# Shaping a nanobody interface on CyaY

The surface covered by this nanobody is mostly a β-sheet face of CyaY, an iron-sulfur cluster assembly protein from Actinobacillus pleuropneumoniae serotype 5b. Its strands display aromatic, aliphatic and polar side chains, bordered by glycine-containing loops and a methionine in a helix.

Target sequence: MNVAEFHQKVEQVWQQIEEKIDDEALSIDTEIHGAVCTLTFDDESQIIINKQEAMLELWLASKLGGFHFAFRDGEWVTAEGRSFWTHLEEAFARHGEQISF

Starting nanobody sequence: EVQLVESGGGLVQPGRSLTLSCAASGFTISTTIMGWYRQAPGKQRELVAAILLGSTKYADSVKGRFTISRDNAKNSIYLQMNSLRPEDTALYYCAAQLTTPDGSYFYWGQGTQVTVSS

The predicted pose of the binder on its target:
């Protein structure tokens, strides 16, 4: 995957998160500024998703800790093969919101 | 204001160890991707190690020899460099990826020189 494709794939991730939060009418403040997507919950806790161009990775920070994901075979996965979306759903739950992507 | 101050560089013999430190101010490192980069003469700056919370990533050339860590109470990150080789000779930079209203930026320290000489 080249850098241009990486940014395009990450933009799809941003769009899916925004659309799902809006569709579910969740009380989550979503801010996207260049390489960072910040989700702020009612208790002021945050999920932070960073795109890391040097590594072609997404990095996820939440109450569950930090994880990083590469794009393989059409999916964002950890080195162990766990899905970004599964990790994000678990993070949402830890922050008090149920969601399915 | 954002500041990153590296220390701990020096001249060492091959096979020896060094610990680099980076003190951050103006932001909290706990939810920021922090990293160590290096630049050898005539080469491009390259990632050495990155950390976000408990998750770490290393360049292949340093895996098993270098360890990145953080201390949230001191708002600092460290790079433990073991089994140093001449090819590790470089200017080492602490870096933070931060978001401002204008976008996302890398902030860099001044760099600290590590020289591994036989």
């Amino acid at each position: 995957m080249n850098v241009a494709e990486f940014h395009q794939k990450v933009e799809q991730v941003w769009q899916q998160i925004e659309e799902k939060i809006d569709d579910e009418a969740l009380s989550i403040d979503t801010e996207i500024h260049g390489a960072v997507c910040t989700l702020t919950f009612d208790d002021e806790s945050q999920i932070i998703i960073n795109k890391q161009e040097a590594m072609l990775e997404l990095w996820l920070a939440s109450k569950l800790g930090g994880f990083h994901f590469a794009f393989r075979d059409g999916e964002w996965v950890t080195a162990e093969g766990r899905s970004f979306w599964t990790h994000l759903e678990e993070a949402f739950a830890r922050h008090g919101e149920q969601i399915s992507f | 204001e954002v500041q990153l101050v590296e220390s701990g560089g020096g001249l060492v013999q091959p096979g020896r160890s060094l610990t680099l430190s980076c003190a951050a101010s103006g932001f909290t490192i706990s939810t920021t991707i922090m990293g160590w980069y290096r630049q050898a003469p005539g080469k491009q700056r390259e990632l050495v190690a990155a950390i976000l919370l408990g998750s770490t990533k290393y360049a292949d050339s340093v895996k098993g020899r270098f360890t990145i860590s953080r201390d949230n109470a001191k708002n600092s990150i460290y790079l433990q460099m073991n089994s140093l080789r001449p090819e590790d000779t470089a200017l080492y930079y602490c870096a933070a990826q931060l978001t401002t209203p204008d976008g996302s930026y890398f902030y860099w320290g001044q760099g600290t020189q590590v020289t591994v000489s036989s």

All structures and outcomes here are computed predictions, plausible but not checked by experiment. Numbering runs sequentially along each chain and follows no antibody scheme. Each variant is compared with the reference, the best design up to that point.

## 1. Position 33 in CDR1

The first mutation is I to F at position 33, where the isoleucine rests against target N50 and W59. Predicted binding is much stronger, and this variant becomes the reference.

F33 keeps W59 and exchanges N50 for target Q52 and M55. Binder Q97 gains contact with target V36 and trades a hydrogen bond to the K51 backbone for one to N50. The broad ring probably bridges M55 and W59 better than isoleucine can.

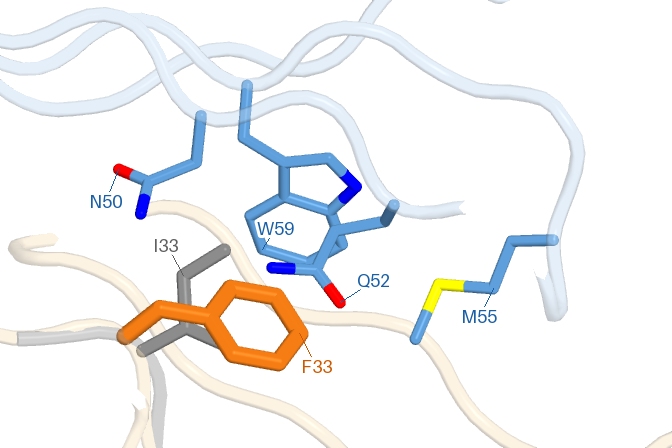
I to F at position 33, with the old side chain gray, the new one orange, and target N50, Q52, M55 and W59 blue. Here and below, any dashes link polar atoms that lie close in one sampled model; only those that persist from model to model count as bonds in the text.

## 2. Position 104 in CDR3

Binder S104 hydrogen-bonds to the target backbone at H33 and A35. Mutating S to W at position 104 is predicted to impair binding severely.

No reliable binding arrangement emerges. A bulky indole likely cannot sit where the small hydroxyl meets the backbone.

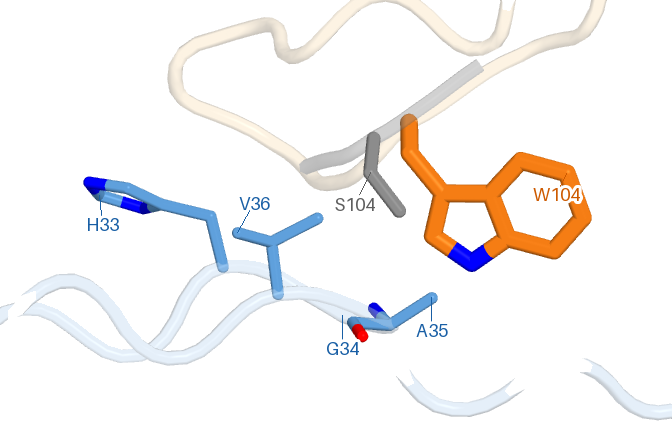
S to W at position 104, beside target H33, G34, A35 and V36.

## 3. Position 97 in CDR3

This variant carries Q to S at position 97. The glutamine touches target V36 and hydrogen-bonds to N50 and Q52. Computed binding drops sharply.

The nanobody cannot be placed with confidence. Serine is polar too, but presumably too short to reach the same partners.

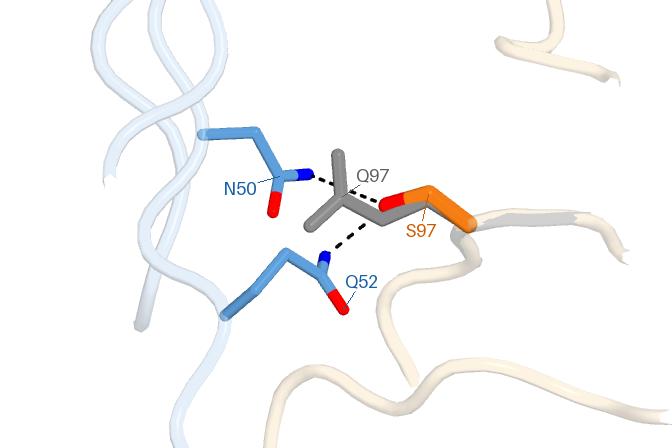
Q to S at position 97, superposed near target N50 and Q52.

## 4. Position 53 in CDR2

Next is L to V at position 53, whose leucine lies against target A61, G65 and G66. The mutation is predicted to improve binding and is carried forward.

V53 retains A61 and G65 while giving up G66. A compact side chain may fit these small residues more comfortably, although the contacts alone do not explain the gain.

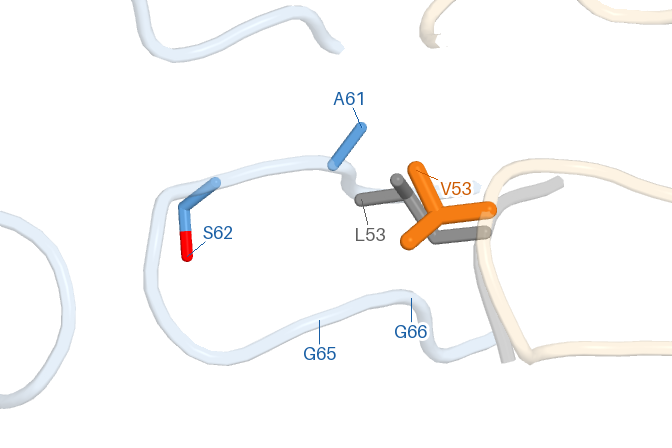
L to V at position 53, with target A61, S62, G65 and G66.

## 5. Position 50 in CDR2

The mutation A to I at position 50 enlarges a residue that sits against target W59. It is predicted to destabilize the complex greatly.

The resulting geometry is uncertain. The space beside W59 may admit a methyl group and little more.

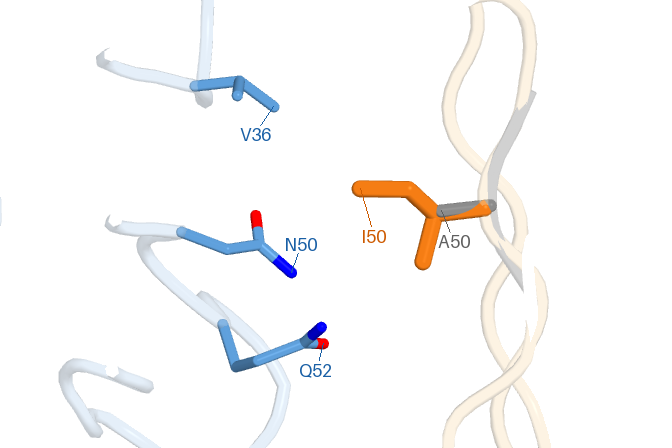
A to I at position 50, superposed near target V36, N50 and Q52.

## 6. Position 52 in CDR2

Here the mutation is L to F at position 52, where leucine contacts target W59 and A61. Predicted binding is weaker, so the reference stands.

F52 keeps both partners and adds target I48, N50 and L60. The wider contact does not account for the loss, though fitting the ring may carry a cost in strain.

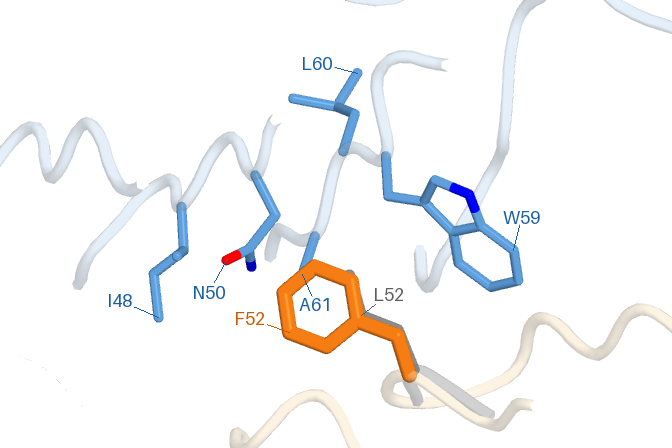
L to F at position 52, among target I48, N50, W59, L60 and A61.

## 7. Positions 53, 55, 56 and 57

This variant combines V to E at position 53, S to T at position 55, T to F at position 56 and K to A at position 57. V53 touches target A61 and G65, while S55 contacts W59, G66 and F67 and hydrogen-bonds to H68. T56 only grazes target W59 and H68. K57 lies along target M55 and W59 and forms a salt bridge with target E57. The variant is far inferior by the score.

No dependable pose is found. Losing the salt bridge is a plausible cause, but the mutations cannot be separated.

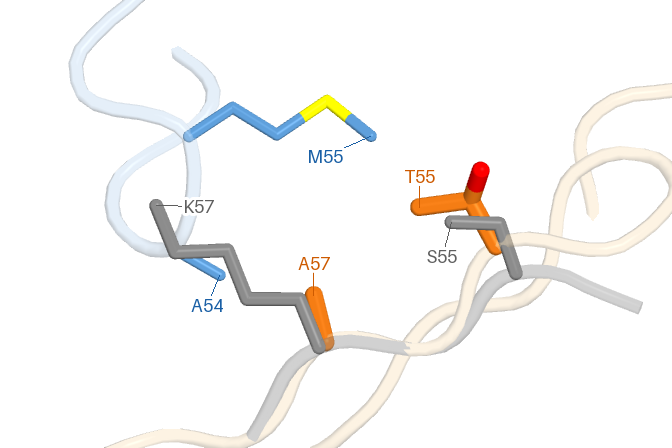
K to A at position 57 and S to T at position 55, superposed near target A54 and M55.

## 8. Positions 33, 57, 100 and 103

The mutations are F to I at position 33, K to I at position 57, T to S at position 100 and G to Y at position 103. F33 contacts target Q52, M55 and W59, and K57 pairs with target E57. T100 and G103 brush target H33, and G103 also G34. Computed binding goes down steeply.

The new contacts are unresolved. Undoing the favorable F33 and removing the lysine's charge may both contribute.

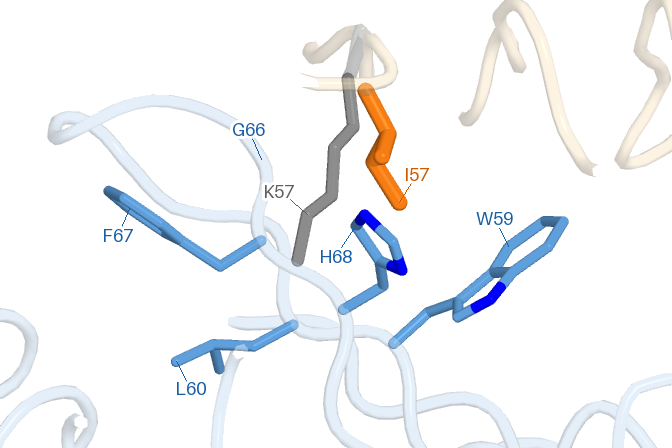
K to I at position 57, superposed near target W59, L60, G66, F67 and H68.

## 9. Position 97 in CDR3

In the current reference, Q97 touches target V36 and hydrogen-bonds to Q52. With Q to L at position 97, predicted binding is much weaker.

The model settles on no trustworthy arrangement. Leucine offers similar bulk without the amide. Together with the serine result, this suggests that the position needs both reach and hydrogen bonding.

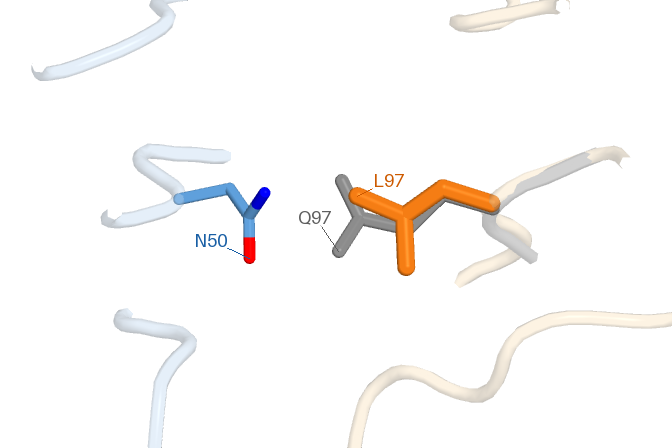
Q to L at position 97, superposed near target N50.

## 10. Positions 31, 52, 54 and 55

This variant joins T to N at position 31, L to F at position 52, G to D at position 54 and S to A at position 55. T31 skims target I48, and G54 skims G66. L52 contacts target W59 and A61, while S55 meets W59, G66 and F67 and hydrogen-bonds to H68. The set is predicted to stabilize the complex, and all four mutations enter the reference.

N31 now rests on target I48, F52 spreads onto I48, N50 and L60, and D54 hydrogen-bonds to the G66 backbone. A55 keeps the serine's packing, and the backbone of binder T56 takes over bonding to target H68. Since F52 alone is unfavorable, its new neighbors may accommodate the ring or simply outweigh its cost.

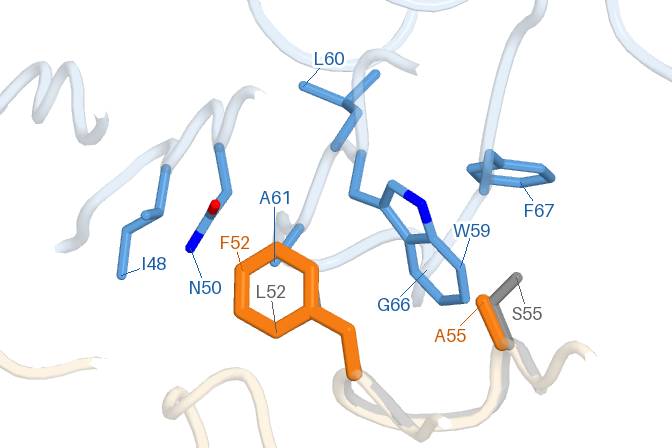
L to F at position 52 and S to A at position 55, with target I48, N50, W59, A61, G66 and F67.

## 11. Position 106 in CDR3

The mutation F to Y at position 106 adds a hydroxyl to a ring that scarcely reaches target Q52. Computed binding is essentially unchanged, and the reference keeps F106.

Y106 hydrogen-bonds to Q52. That bond may only repay the cost of displacing water from the polar groups.

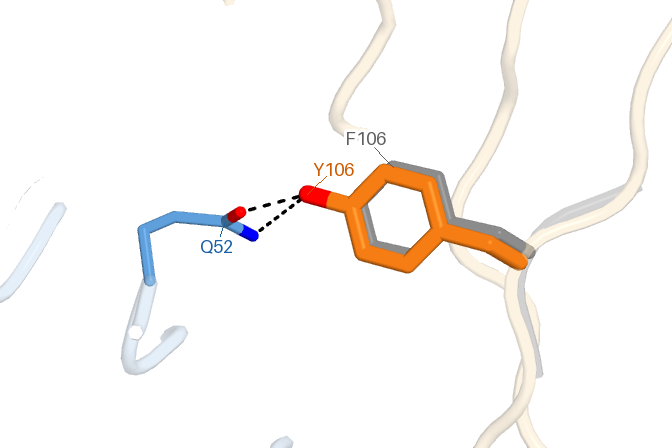
F to Y at position 106, beside target Q52.

## 12. Position 33 in CDR1

With F to M at position 33, a flexible chain replaces the ring that touches target Q52, M55 and W59. This is predicted to impair binding.

M33 contacts target N50, Q52 and W59 but, like isoleucine, misses M55. Binder A50 picks up M55, apparently without making up for the ring.

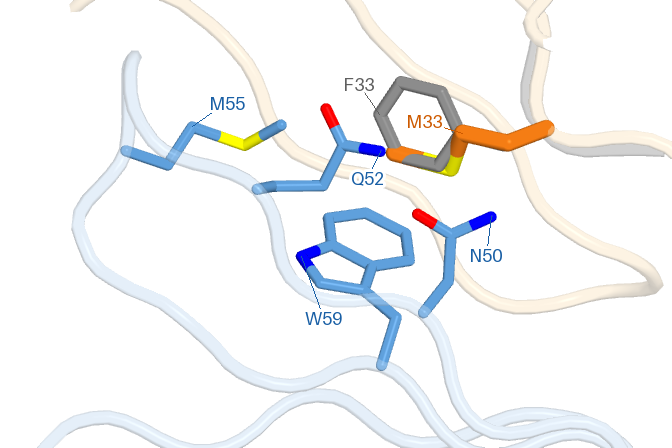
F to M at position 33, with target N50, Q52, M55 and W59.

## 13. Positions 52, 53, 55 and 57

The mutations are F to L at position 52, V to G at position 53, A to Y at position 55 and K to I at position 57. F52 spans the target sheet around I48 and W59, and V53 touches A61 and G65. A55 sits against target W59, G66 and F67, and K57 pairs with E57. By the score, this variant is greatly inferior.

The nanobody shifts. Y55 reaches target Q46, I48, A61 and S62, L52 leaves W59, and the salt bridge disappears. Binder F33 and L47 lose target M55, which framework Y37 now touches. The large tyrosine and the missing charge may together displace CDR2.

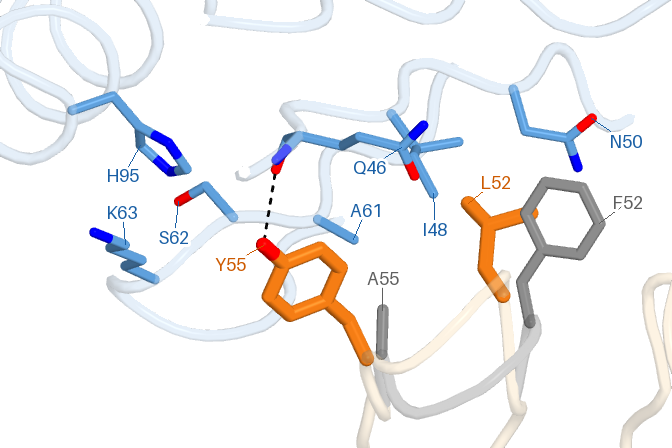
A to Y at position 55 and F to L at position 52, superposed near target Q46, I48, N50, A61 and S62.

## 14. Position 53 in CDR2

Binder V53 lies against target A61 and G65. On mutating V to Y at position 53, computed binding goes down.

Y53 exchanges G65 for target I48, while binder F52 loses L60 and binder T99 loses V36. As valine also outperforms leucine, this site probably prefers a compact side chain.

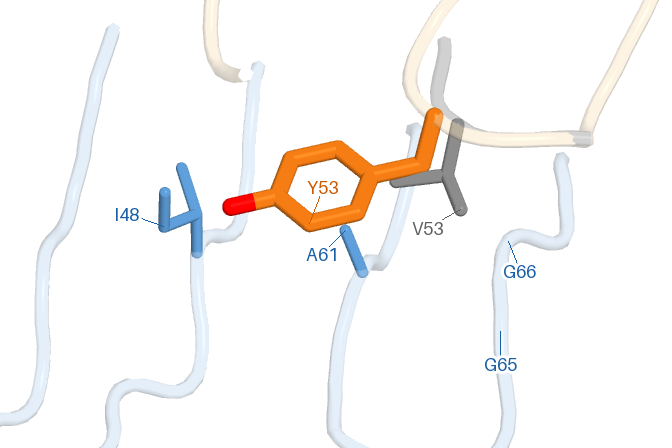
V to Y at position 53, with target I48, A61, G65 and G66.

## 15. Position 31 in CDR1

The mutation N to S at position 31 shortens a residue resting on target I48. Predicted binding stays about level, and N31 is retained.

S31 hardly reaches I48, but binder Q97 gains target V36 and binder S104 gains G34 and A35. These changes may cancel, or the I48 contact may matter little.

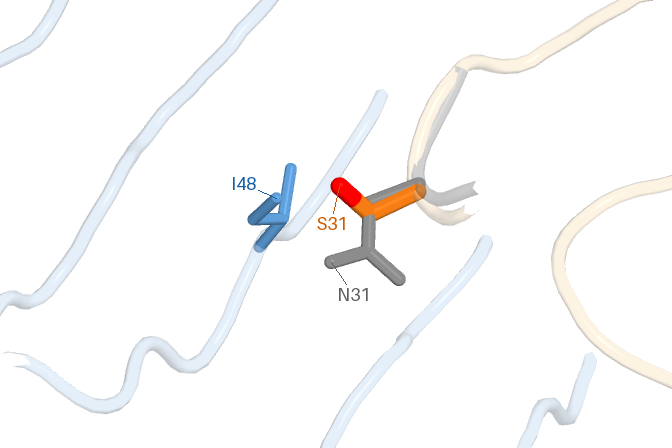
N to S at position 31, beside target I48.

## 16. Positions 54, 55, 57 and 103

This variant carries D to E at position 54, A to Y at position 55, K to I at position 57 and G to D at position 103. D54 bonds to the target G66 backbone, and A55 contacts W59, G66 and F67. K57 pairs with target E57, while G103 lightly touches H33 and G34. The combination is predicted to destabilize the complex severely.

The nanobody again moves, and its F33 and L47 lose target M55. E54 has no stable partner, Y55 reaches the target Q46 backbone, I57 cannot form the salt bridge, and D103 remains peripheral. Variant 13 shares Y55 and I57 and shifts similarly, which implicates this pair without isolating either.

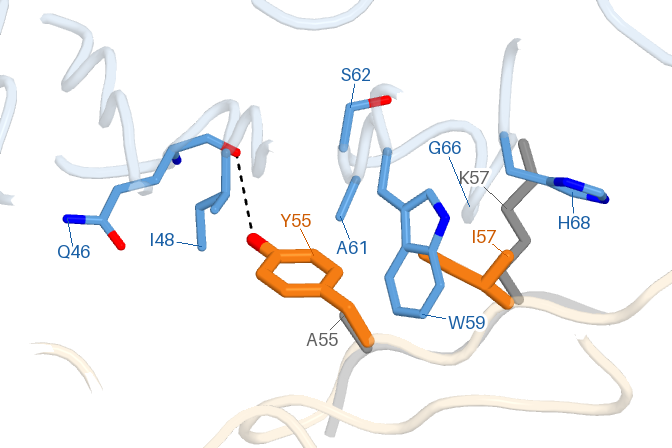
K to I at position 57 and A to Y at position 55, superposed near target Q46, I48, W59, A61, G66 and H68.

## 17. Position 33 in CDR1

The mutation F to Q at position 33 puts an amide where the ring meets target Q52, M55 and W59. Predicted binding is far weaker.

Q33 hydrogen-bonds to target Q52 and the K51 backbone but loses M55 and W59, and binder A50 also loses W59. Polar bonds seem a poor substitute for covering this hydrophobic patch.

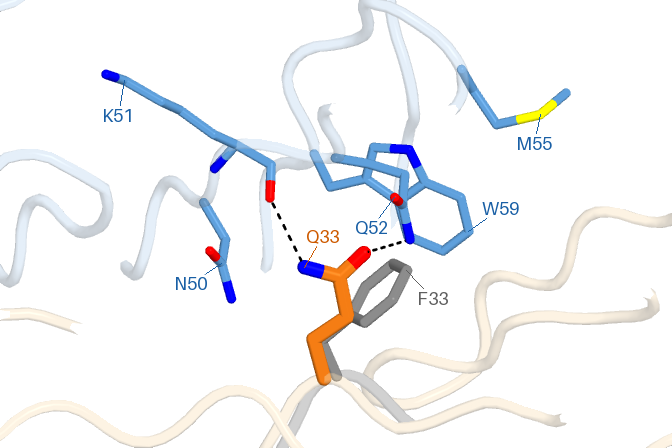
F to Q at position 33, with target N50, K51, Q52, M55 and W59.

## What CyaY asks of a binder

The best design overall is variant 10, with much stronger predicted binding than the start and a confidently modelled interface. Its new residues are N31, F33, F52, V53, D54 and A55.

Final nanobody sequence: EVQLVESGGGLVQPGRSLTLSCAASGFTISNTFMGWYRQAPGKQRELVAAIFVDATKYADSVKGRFTISRDNAKNSIYLQMNSLRPEDTALYYCAAQLTTPDGSYFYWGQGTQVTVSS

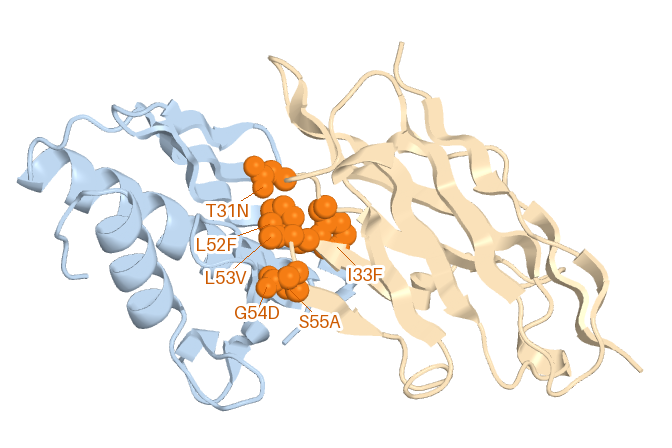
The final complex, with the target pale blue, the binder pale orange and side chains that differ from the start as orange spheres.

The predictions favor a binder that covers target M55 and W59. Phenylalanine at position 33 does this best among the residues tried, supported by framework L47 and a small alanine at position 50.

In CDR2, they favor compact V53 against target A61 and G65. F52, D54 and A55 are supported only as a group with N31. Keeping K57 opposite target E57 appears prudent, although it is never mutated alone. In CDR3, the preference is for a long polar Q97 facing target N50 and Q52, and a small S104 against the A35 backbone.

The predictions argue against added bulk at positions 50, 53 and 104, and possibly 55, and against removing the ring at 33 or the amide at 97. Extra contacts or hydrogen bonds alone do not ensure stronger computed binding on this surface.